# Side-chain changes in a minibinder against CcmL/EutN

The target was the microcompartment protein CcmL/EutN from Oceanotoga.

Target sequence: MFKSIGIIETRSIAFGYEIADKLLKDYDVELLQCKTKCPGKFIIIICSDTQNVNDAIISIKRHKNLIGNLLISDAHQKLIDGLKNKFDTYKNGAIGIVESLDIVTGINSLNKILKNNNVNLLKLNPSIMIGGKCYFIINGDLSSVEQAIFGGIDKKRLQTSVIANPDTELISKL

Starting binder: GRAEELYEYLIYSLIDYGVDADRARDGDEDLGYTHNQTLEEIREEALEVRDRVLEMIRETGDEEIYEEAKEEADRMIEEIFN

The predicted pose of the binder on its target:
């Protein structure tokens, strides 16, 4: 049974913590992320079945402090695991690096890549400290990585790179 | 130093407001993202952040960074909203 995730963005850190607490108390959801995003946003990511996630989002959707929200139905398990800091191990092949200006675009692109391509997820950082960018690293044979990056996603707001045969020292630092 | 860090913060803030503005203007309907703010509300917030951070930069005494930040922020605001 697939699970869904909800992404909620606010401009208020204090409200963000308050909303996260309320959602956890009122709904049977798992909190995957609850963190600041430089500059000045607060990100909440919850996970549960689709109806429960949807009900949670609807309960706070009209609040004036919300920037916006996204429901990703039937999210790929590797994405959910990655948001919990659990990743695949590199064995061989190419890597693809995808960098996004915002977390919503980044996570949605990763979900599409994982659902439509046979690739592994080596790293996911939903929001880096400086600049607040989202990035992730996928791995697979070269054709799969190239198809995922060049054939399967809208490059608006993304920067990408493919490394066909990454150096082992680079891999050890991931 | 502090002036450069504030300048970086300002630039990244405006980039983020640009994403918000794009979403308010065009929507991200393919993504299903619901954006709550109007374009005017986003513009007002961006201008307020610009003014506040520029004042913080001026308070450092680094006039060169202040002038660079003001010029770049004004350019970005124009690009995002006009």
């Amino acid at each position: 049974m697939f699970k869904s995730i909800g992404i909620i963005e606010t401009r208020s850190i204090a409200f963000g913590y308050e909303i996260a607490d309320k959602l956890l108390k009122d709904y049977d959801v798992e909190l995957l992320q609850c963190k600041t995003k430089c500059p000045g946003k607060f990100i909440i990511i919850i996970c549960s079945d689709t109806q429960n996630v949807n009900d949670a989002i609807i309960s706070i959707k009209r609040h004036k402090n919300l920037i916006g929200n996204l429901l990703i139905s039937d999210a790929h398990q590797k994405l959910i695991d990655g948001l919990k800091n659990k990743f695949d191990t590199y064995k061989n092949g190419a890597i693809g690096i995808v960098e996004s200006l915002d977390i919503v675009t980044g996570i949605n692109s990763l979900n599409k890549i994982l659902k439509n391509n046979n690739v592994n997820l080596l790293k996911l950082n939903p929001s880096i400290m400086i600049g607040g960018k989202c990035y992730f690293i996928i791995n697979g044979d070269l054709s799969s990585v190239e198809q995922a990056i060049f054939g399967g996603i809208d490059k608006k707001r993304l920067q990408t790179s493919v490394i066909a045969n990454p150096d082992t020292e680079l891999i050890s630092k991931l | 130093g502090r002036a450069e860090e504030l300048y970086e913060y300002l630039i990244y803030s405006l980039i983020d407001y640009g994403v918000d503005a794009d979403r308010a203007r065009d929507g991200d309907e393919d993504l299903g993202y619901t954006h709550n703010q109007t374009l005017e509300e986003i513009r007002e917030e961006a201008l307020e952040v610009r003014d506040r951070v520029l004042e913080m930069i001026r308070e450092t005494g680094d006039e060169e960074i202040y002038e660079e930040a003001k010029e770049e922020a004004d350019r970005m605001i124009e690009e995002i909203f006009n």

All structures and binding outcomes were computed predictions, not measurements.

## The first helix and the loop that follows

In the p.Tyr17Ala/p.Asp28Val variant, the binder's predicted hold on the target was far weaker. Tyr17 had rested against target Arg11, and loop residue Asp28 had formed a salt bridge with target Arg157. Losing the ring or the charge may have mattered, but the variant could not be placed reliably. The starting binder remained the working design.

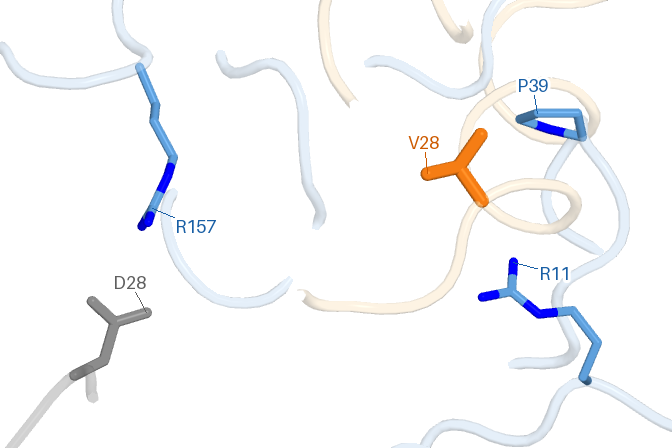
Binder p.Asp28Val laid onto the earlier pose near target Arg11, Pro39 and Arg157, with the old side chain gray, the new orange and target residues blue. Only one of the repeated predictions is pictured each time, with dashes for its possible hydrogen bonds; the text counts only contacts that most of the models share.

With the loop edits p.Asn36Tyr/p.Gln37Leu, the working design was predicted to be outperformed. Tyr36 kept the backbone pairing with target Ile67, exchanged a hydrogen bond to target Lys61 for bonds to Arg62 and Asn69, and spread its contact from Leu66 to Arg62, Ile67 and Gly68. Leu37 settled against target Ile67, which Gln37 had only grazed. Better coverage of this partly nonpolar stretch probably helped, and both edits were carried forward.

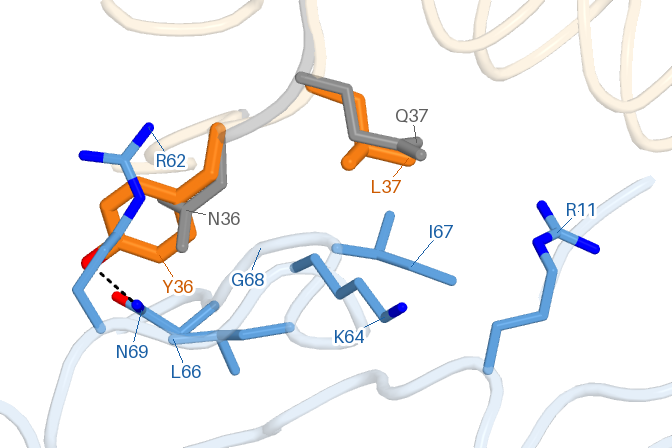
Binder p.Asn36Tyr/p.Gln37Leu with target Arg11, Arg62, Lys64 and Leu66 to Asn69.

When p.Arg23His was made in the first helix, predicted binding was comparable. Histidine reduced the salt bridge with target Asp102 to a hydrogen bond and lost the bond to Thr105. Relief of repulsion from target Arg157, which gained a salt bridge with binder Asp26, may have compensated. Arg23 was retained.

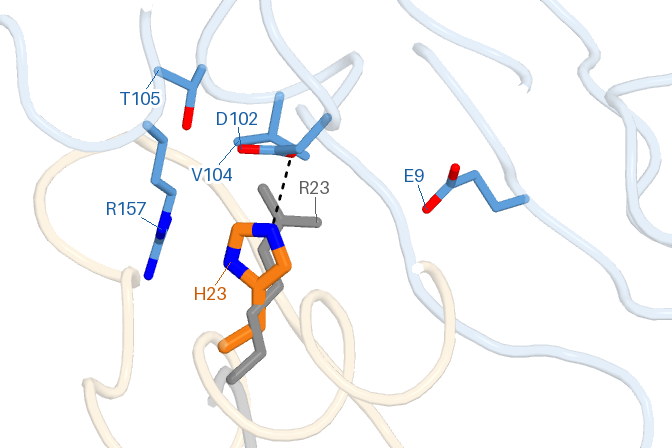
Binder p.Arg23His with target Glu9, Asp102, Val104, Thr105 and Arg157.

In the p.Tyr33Leu/p.Tyr36Glu variant, the modelled hold was much weaker, and no dependable arrangement emerged. Tyr33 had hydrogen-bonded to target Glu9 and lain against Gly68, Asn69, Leu70 and Val104. Leucine cannot make that bond, and glutamate lacks the flat face of Tyr36, so the loop plausibly lost its footing. Both tyrosines stayed.

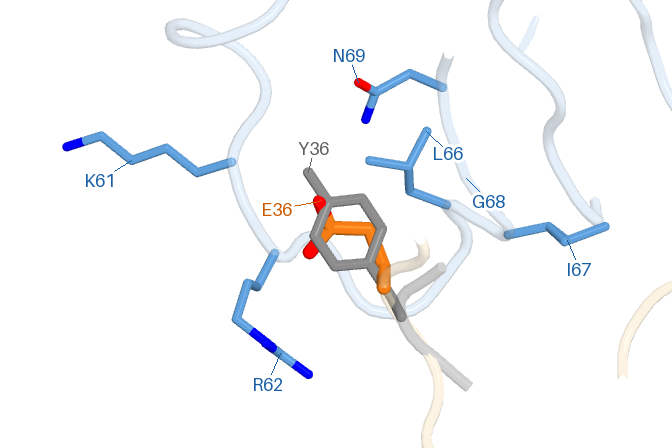
Binder p.Tyr36Glu with target Lys61, Arg62 and Leu66 to Asn69.

With p.Tyr17Asp/p.Asp20Ala/p.Asp28Asn/p.Glu45Leu, the working design was expected to remain the better binder. Tyr17, Asp20 and second-helix Glu45 had all engaged target Arg11, while Asp20 also paired with target Lys41 and Asp28 with Arg157. Removing these acids probably suited the basic surface poorly, although the variant's position was too uncertain to show new contacts.

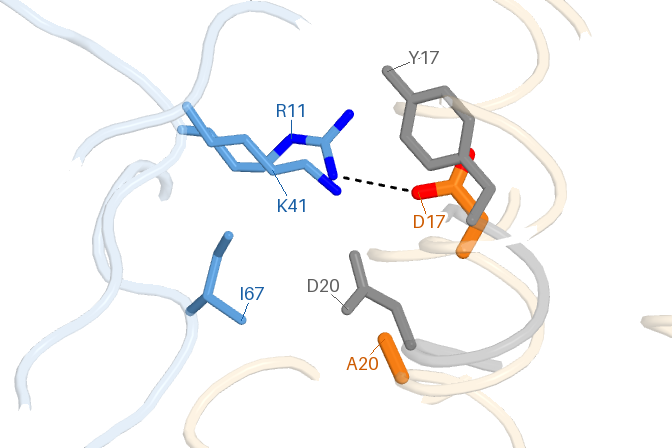
Binder p.Asp20Ala and p.Tyr17Asp with target Arg11, Lys41 and Ile67.

When p.Tyr9Leu was made, binding was predicted to be similar. Tyr9 in the first helix had covered target Pro39, whereas leucine only brushed Cys38. Binder Tyr17 moved its contact from target Arg11 to Pro39, perhaps filling in, and binder Asp16 and Asp20 lost their salt bridges to Arg11. The edit was not kept.

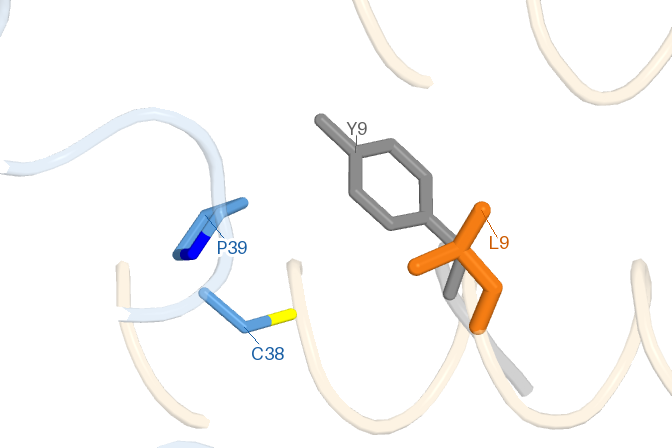
Binder p.Tyr9Leu with target Cys38 and Pro39.

In the p.Tyr36Leu variant, the predicted hold was weaker. Leucine preserved the backbone pairing and the contact with target Leu66 to Gly68, but lost Arg62 and the hydrogen bond to Asn69. Nonpolar bulk alone apparently could not replace tyrosine's reach and polar tip, so Tyr36 stayed.

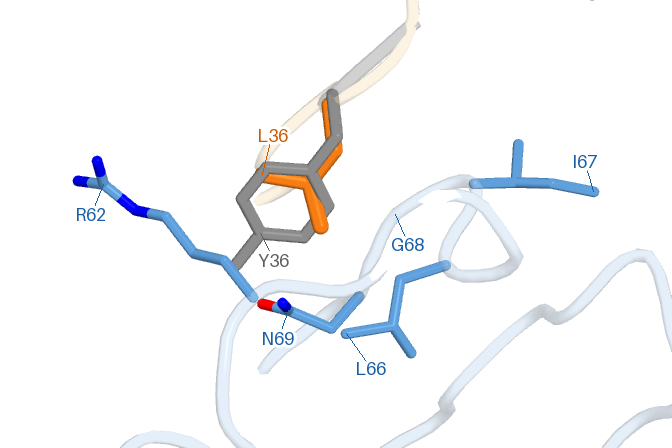
Binder p.Tyr36Leu with target Arg62 and Leu66 to Asn69.

## Contacts around target Lys41, Asn69 and Asp102

With p.Asp16Ser in the first helix, the working design was surpassed in predicted binding. Asp16 had formed salt bridges with target Arg11, Lys37 and Lys41, while serine simply hydrogen-bonded to Lys41. Binder Tyr17 switched from target Arg11 to Pro39 and Lys41, and binder Leu37 gained contact with Arg11 as Asp20 lost its bridge there. The lost charge pairs did not explain the gain, though a small neutral residue may have been cheaper to bury. Ser16 was carried forward.

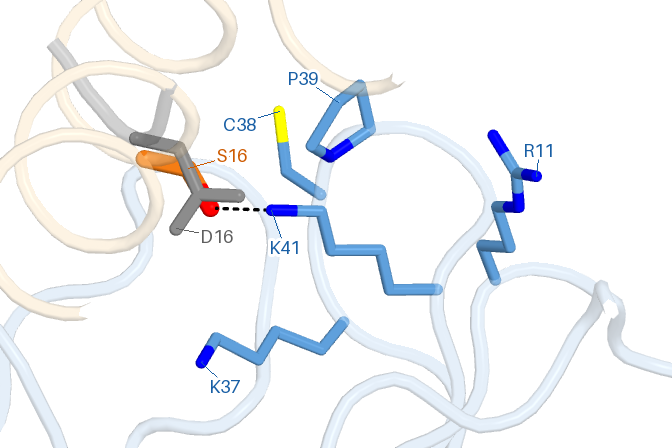
Binder p.Asp16Ser with target Arg11, Lys37, Cys38, Pro39 and Lys41.

When p.Thr34Ser was made, computed binding was about the same. This loop residue bonded to target Asn69 through its backbone in both forms, so threonine's methyl group appeared dispensable. The working design was unchanged.

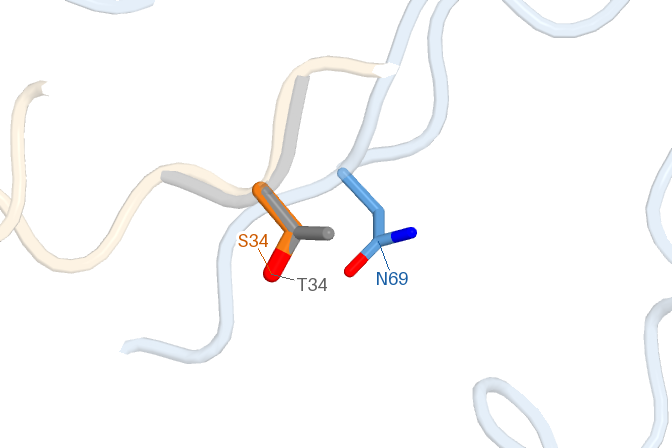
Binder p.Thr34Ser with target Asn69.

In the p.Val19Tyr variant, the modelled hold was far weaker. Val19, in the first helix, had sat against target Asp102 and Arg157. Tyrosine kept Arg157 but traded Asp102 for Leu101, suggesting that the site favored a compact side chain. Val19 stayed.

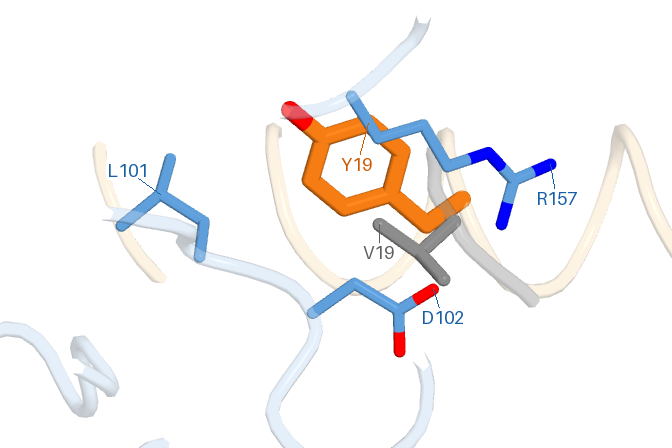
Binder p.Val19Tyr with target Leu101, Asp102 and Arg157.

With p.Arg23Tyr/p.Tyr36Glu, the working design was predicted to remain much the better binder. Tyr23 hydrogen-bonded to target Asp102, Thr105 and Arg157 but could not form arginine's salt bridge. Glu36 kept target Leu66 and Ile67 while losing Arg62, Gly68 and Asn69, and binder Tyr33 lost its bond to target Glu9. This fitted a preference for tyrosine at position 36, although either edit could have contributed.

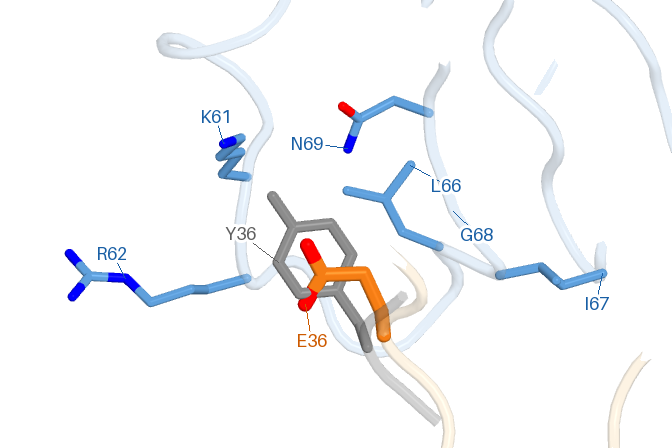
Binder p.Tyr36Glu with target Lys61, Arg62 and Leu66 to Asn69.

When p.Gly18Ala/p.Glu29Pro/p.Thr34Ser/p.His35Met was made, predicted binding was better. Met35 lay against target Ile67, which histidine had only skimmed, and Ser34 kept the backbone bond to target Asn69. Positions 18 and 29 had no lasting target contact before or after, but alanine may have steadied the helix and proline the loop. Binder Asp22 gained a salt bridge with target Lys156, while Asp28 lost its bridge with Arg157. No single edit could be credited, and all four were carried forward.

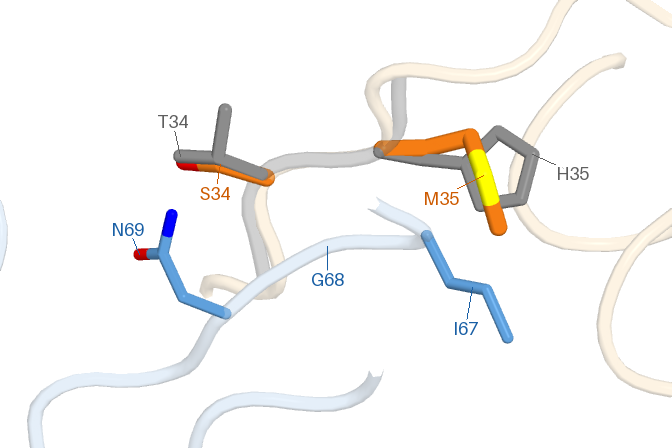
Binder p.Thr34Ser and p.His35Met with target Ile67, Gly68 and Asn69.

When p.Arg23His was tried on this background, the predicted hold was far weaker. Arg23 now bridged target Glu9 as well as Asp102. Histidine kept a hydrogen bond to Asp102 and touched Arg157, but lost Glu9, Val104 and Thr105. Arginine's added role may explain why a previously tolerated edit became costly, and Arg23 stayed.

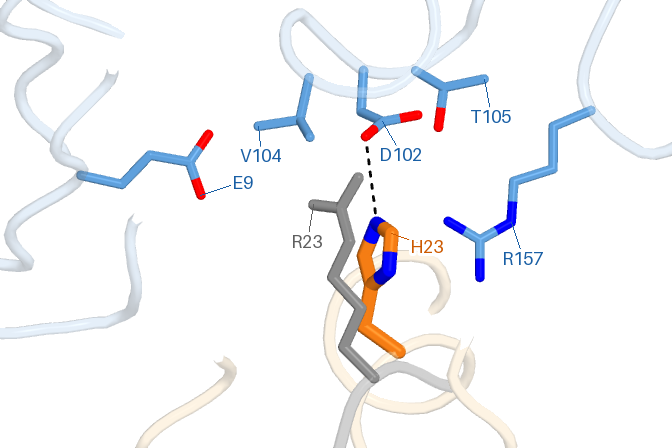
Binder p.Arg23His with target Glu9, Asp102, Val104, Thr105 and Arg157.

With p.Val19Gln, the working design was expected to stay ahead. Glutamine touched target Asp102 but not Arg157, and binder Asp22 lost its salt bridge with target Lys156. Like tyrosine, this longer, more polar residue seemed unable to reproduce valine's fit.

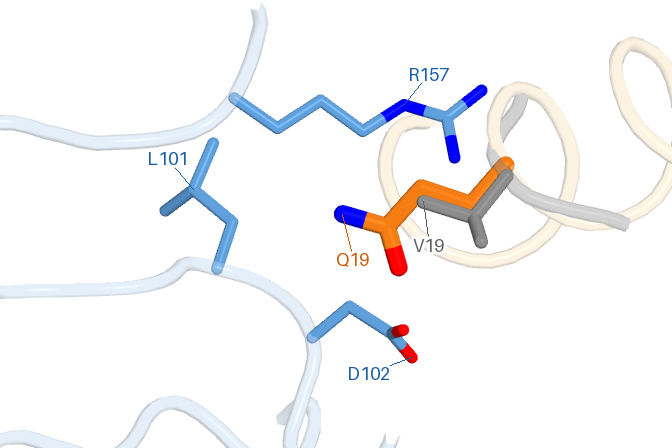
Binder p.Val19Gln with target Leu101, Asp102 and Arg157.

## Contacts around target Ile67, Pro39 and Leu71

When p.Glu8Asp/p.Leu37Val was made, predicted binding was poorer. First-helix position 8 only grazed target Ile130 in either form. Val37 kept target Ile67 but no longer reached Arg11, and binder Arg23 lost its bridge to target Glu9. New salt bridges from binder Asp28 and Glu41 apparently did not compensate. The shorter loop side chain was a plausible but unisolated cause, and neither edit was kept.

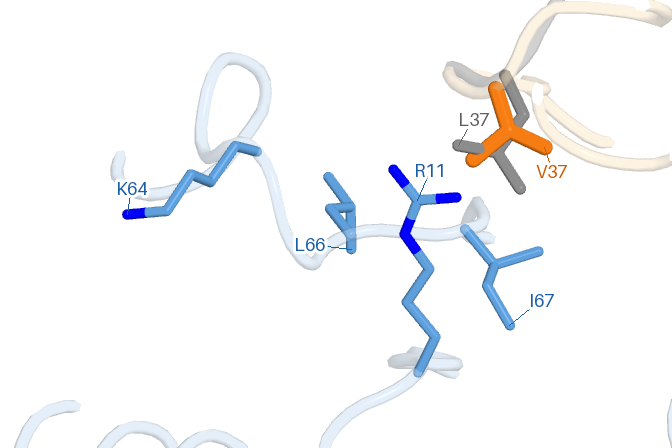
Binder p.Leu37Val with target Arg11, Lys64, Leu66 and Ile67.

In the p.Ser16Trp/p.Met35Ile variant, the computed hold was much weaker. Tryptophan gave up the hydrogen bond to target Lys41 for contact with Lys37, Cys38 and the Leu101 backbone. Branched Ile35 scarcely reached target Ile67, and binder Arg23 again lost target Glu9. Crowding at position 16, shorter reach at 35, or both may have been responsible. The working design stood.

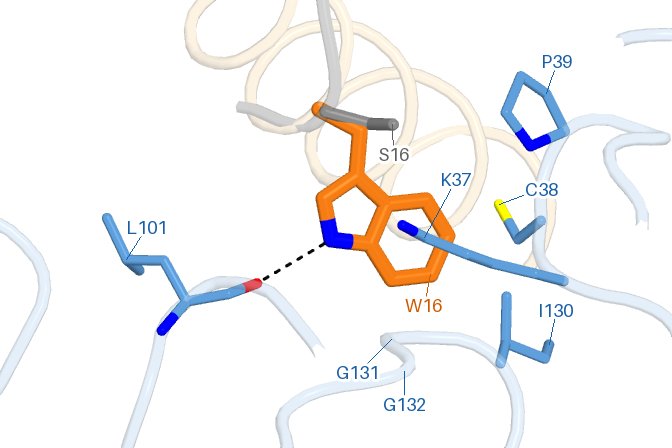
Binder p.Ser16Trp with target Lys37 to Pro39, Leu101 and Ile130 to Gly132.

With p.Ser13Val/p.Gly32Gln, the working design was predicted to remain far superior. Val13 met target Pro39 as serine had. Gln32 added bonds to the target's Leu71 backbone and Ser73, where glycine had made only glancing contact with Asn69 and Leu70, but binder Arg23 lost target Glu9. The contacts did not explain so large a decline, though the loop may have needed glycine's flexibility. Neither edit was kept.

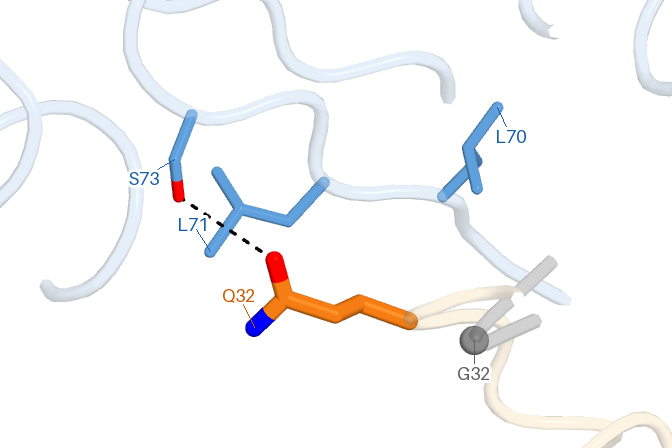
Binder p.Gly32Gln with target Leu70, Leu71 and Ser73.

## The resulting complex

The best design carried p.Asp16Ser/p.Gly18Ala/p.Glu29Pro/p.Thr34Ser/p.His35Met/p.Asn36Tyr/p.Gln37Leu. It was predicted to bind far better than the starting binder, with a confidently modelled interface.

Best design: GRAEELYEYLIYSLISYAVDADRARDGDPDLGYSMYLTLEEIREEALEVRDRVLEMIRETGDEEIYEEAKEEADRMIEEIFN

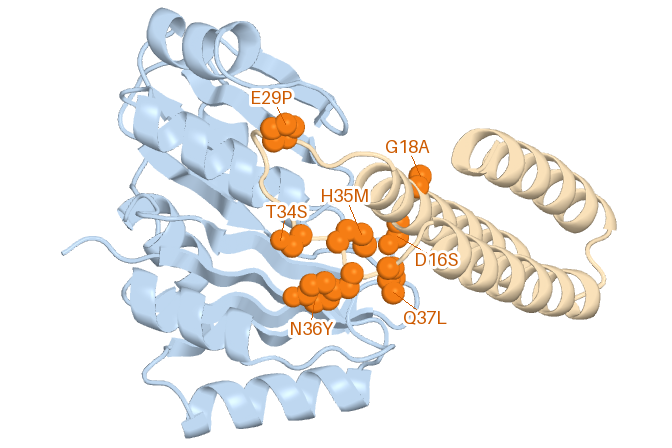
The final complex, with the target pale blue, the binder pale orange and side chains differing from the start as orange spheres.

## What the predictions favored

The binder's first helix and following loop carried most of the interface. In the loop, the predictions favored backbone pairing from positions 34 and 36 to target Asn69 and Ile67, with either serine or threonine at 34. Tyrosine at 36 had direct support, while Tyr33 facing target Glu9 and the long nonpolar Met35 and Leu37 over target Ile67 were supported only through combined edits.

On the helix, the predictions favored small, neutral serine at 16 beside target Lys41, compact valine at 19, and arginine at 23 bridging target Glu9 and Asp102. Binder Tyr9 and Tyr17 covered target Pro39, although leucine was tolerated at 9. Binder Asp20, Asp22 and Glu45 paired with the target's basic residues but were not tested singly.

The predictions disfavored larger side chains at 19, replacement of Tyr36 and, once it reached both acids, replacement of Arg23. Variants that stripped several acids or included tryptophan at 16 or glutamine at 32 also fared poorly, though alongside other edits. Extra salt bridges or hydrogen bonds did not by themselves ensure stronger predicted binding.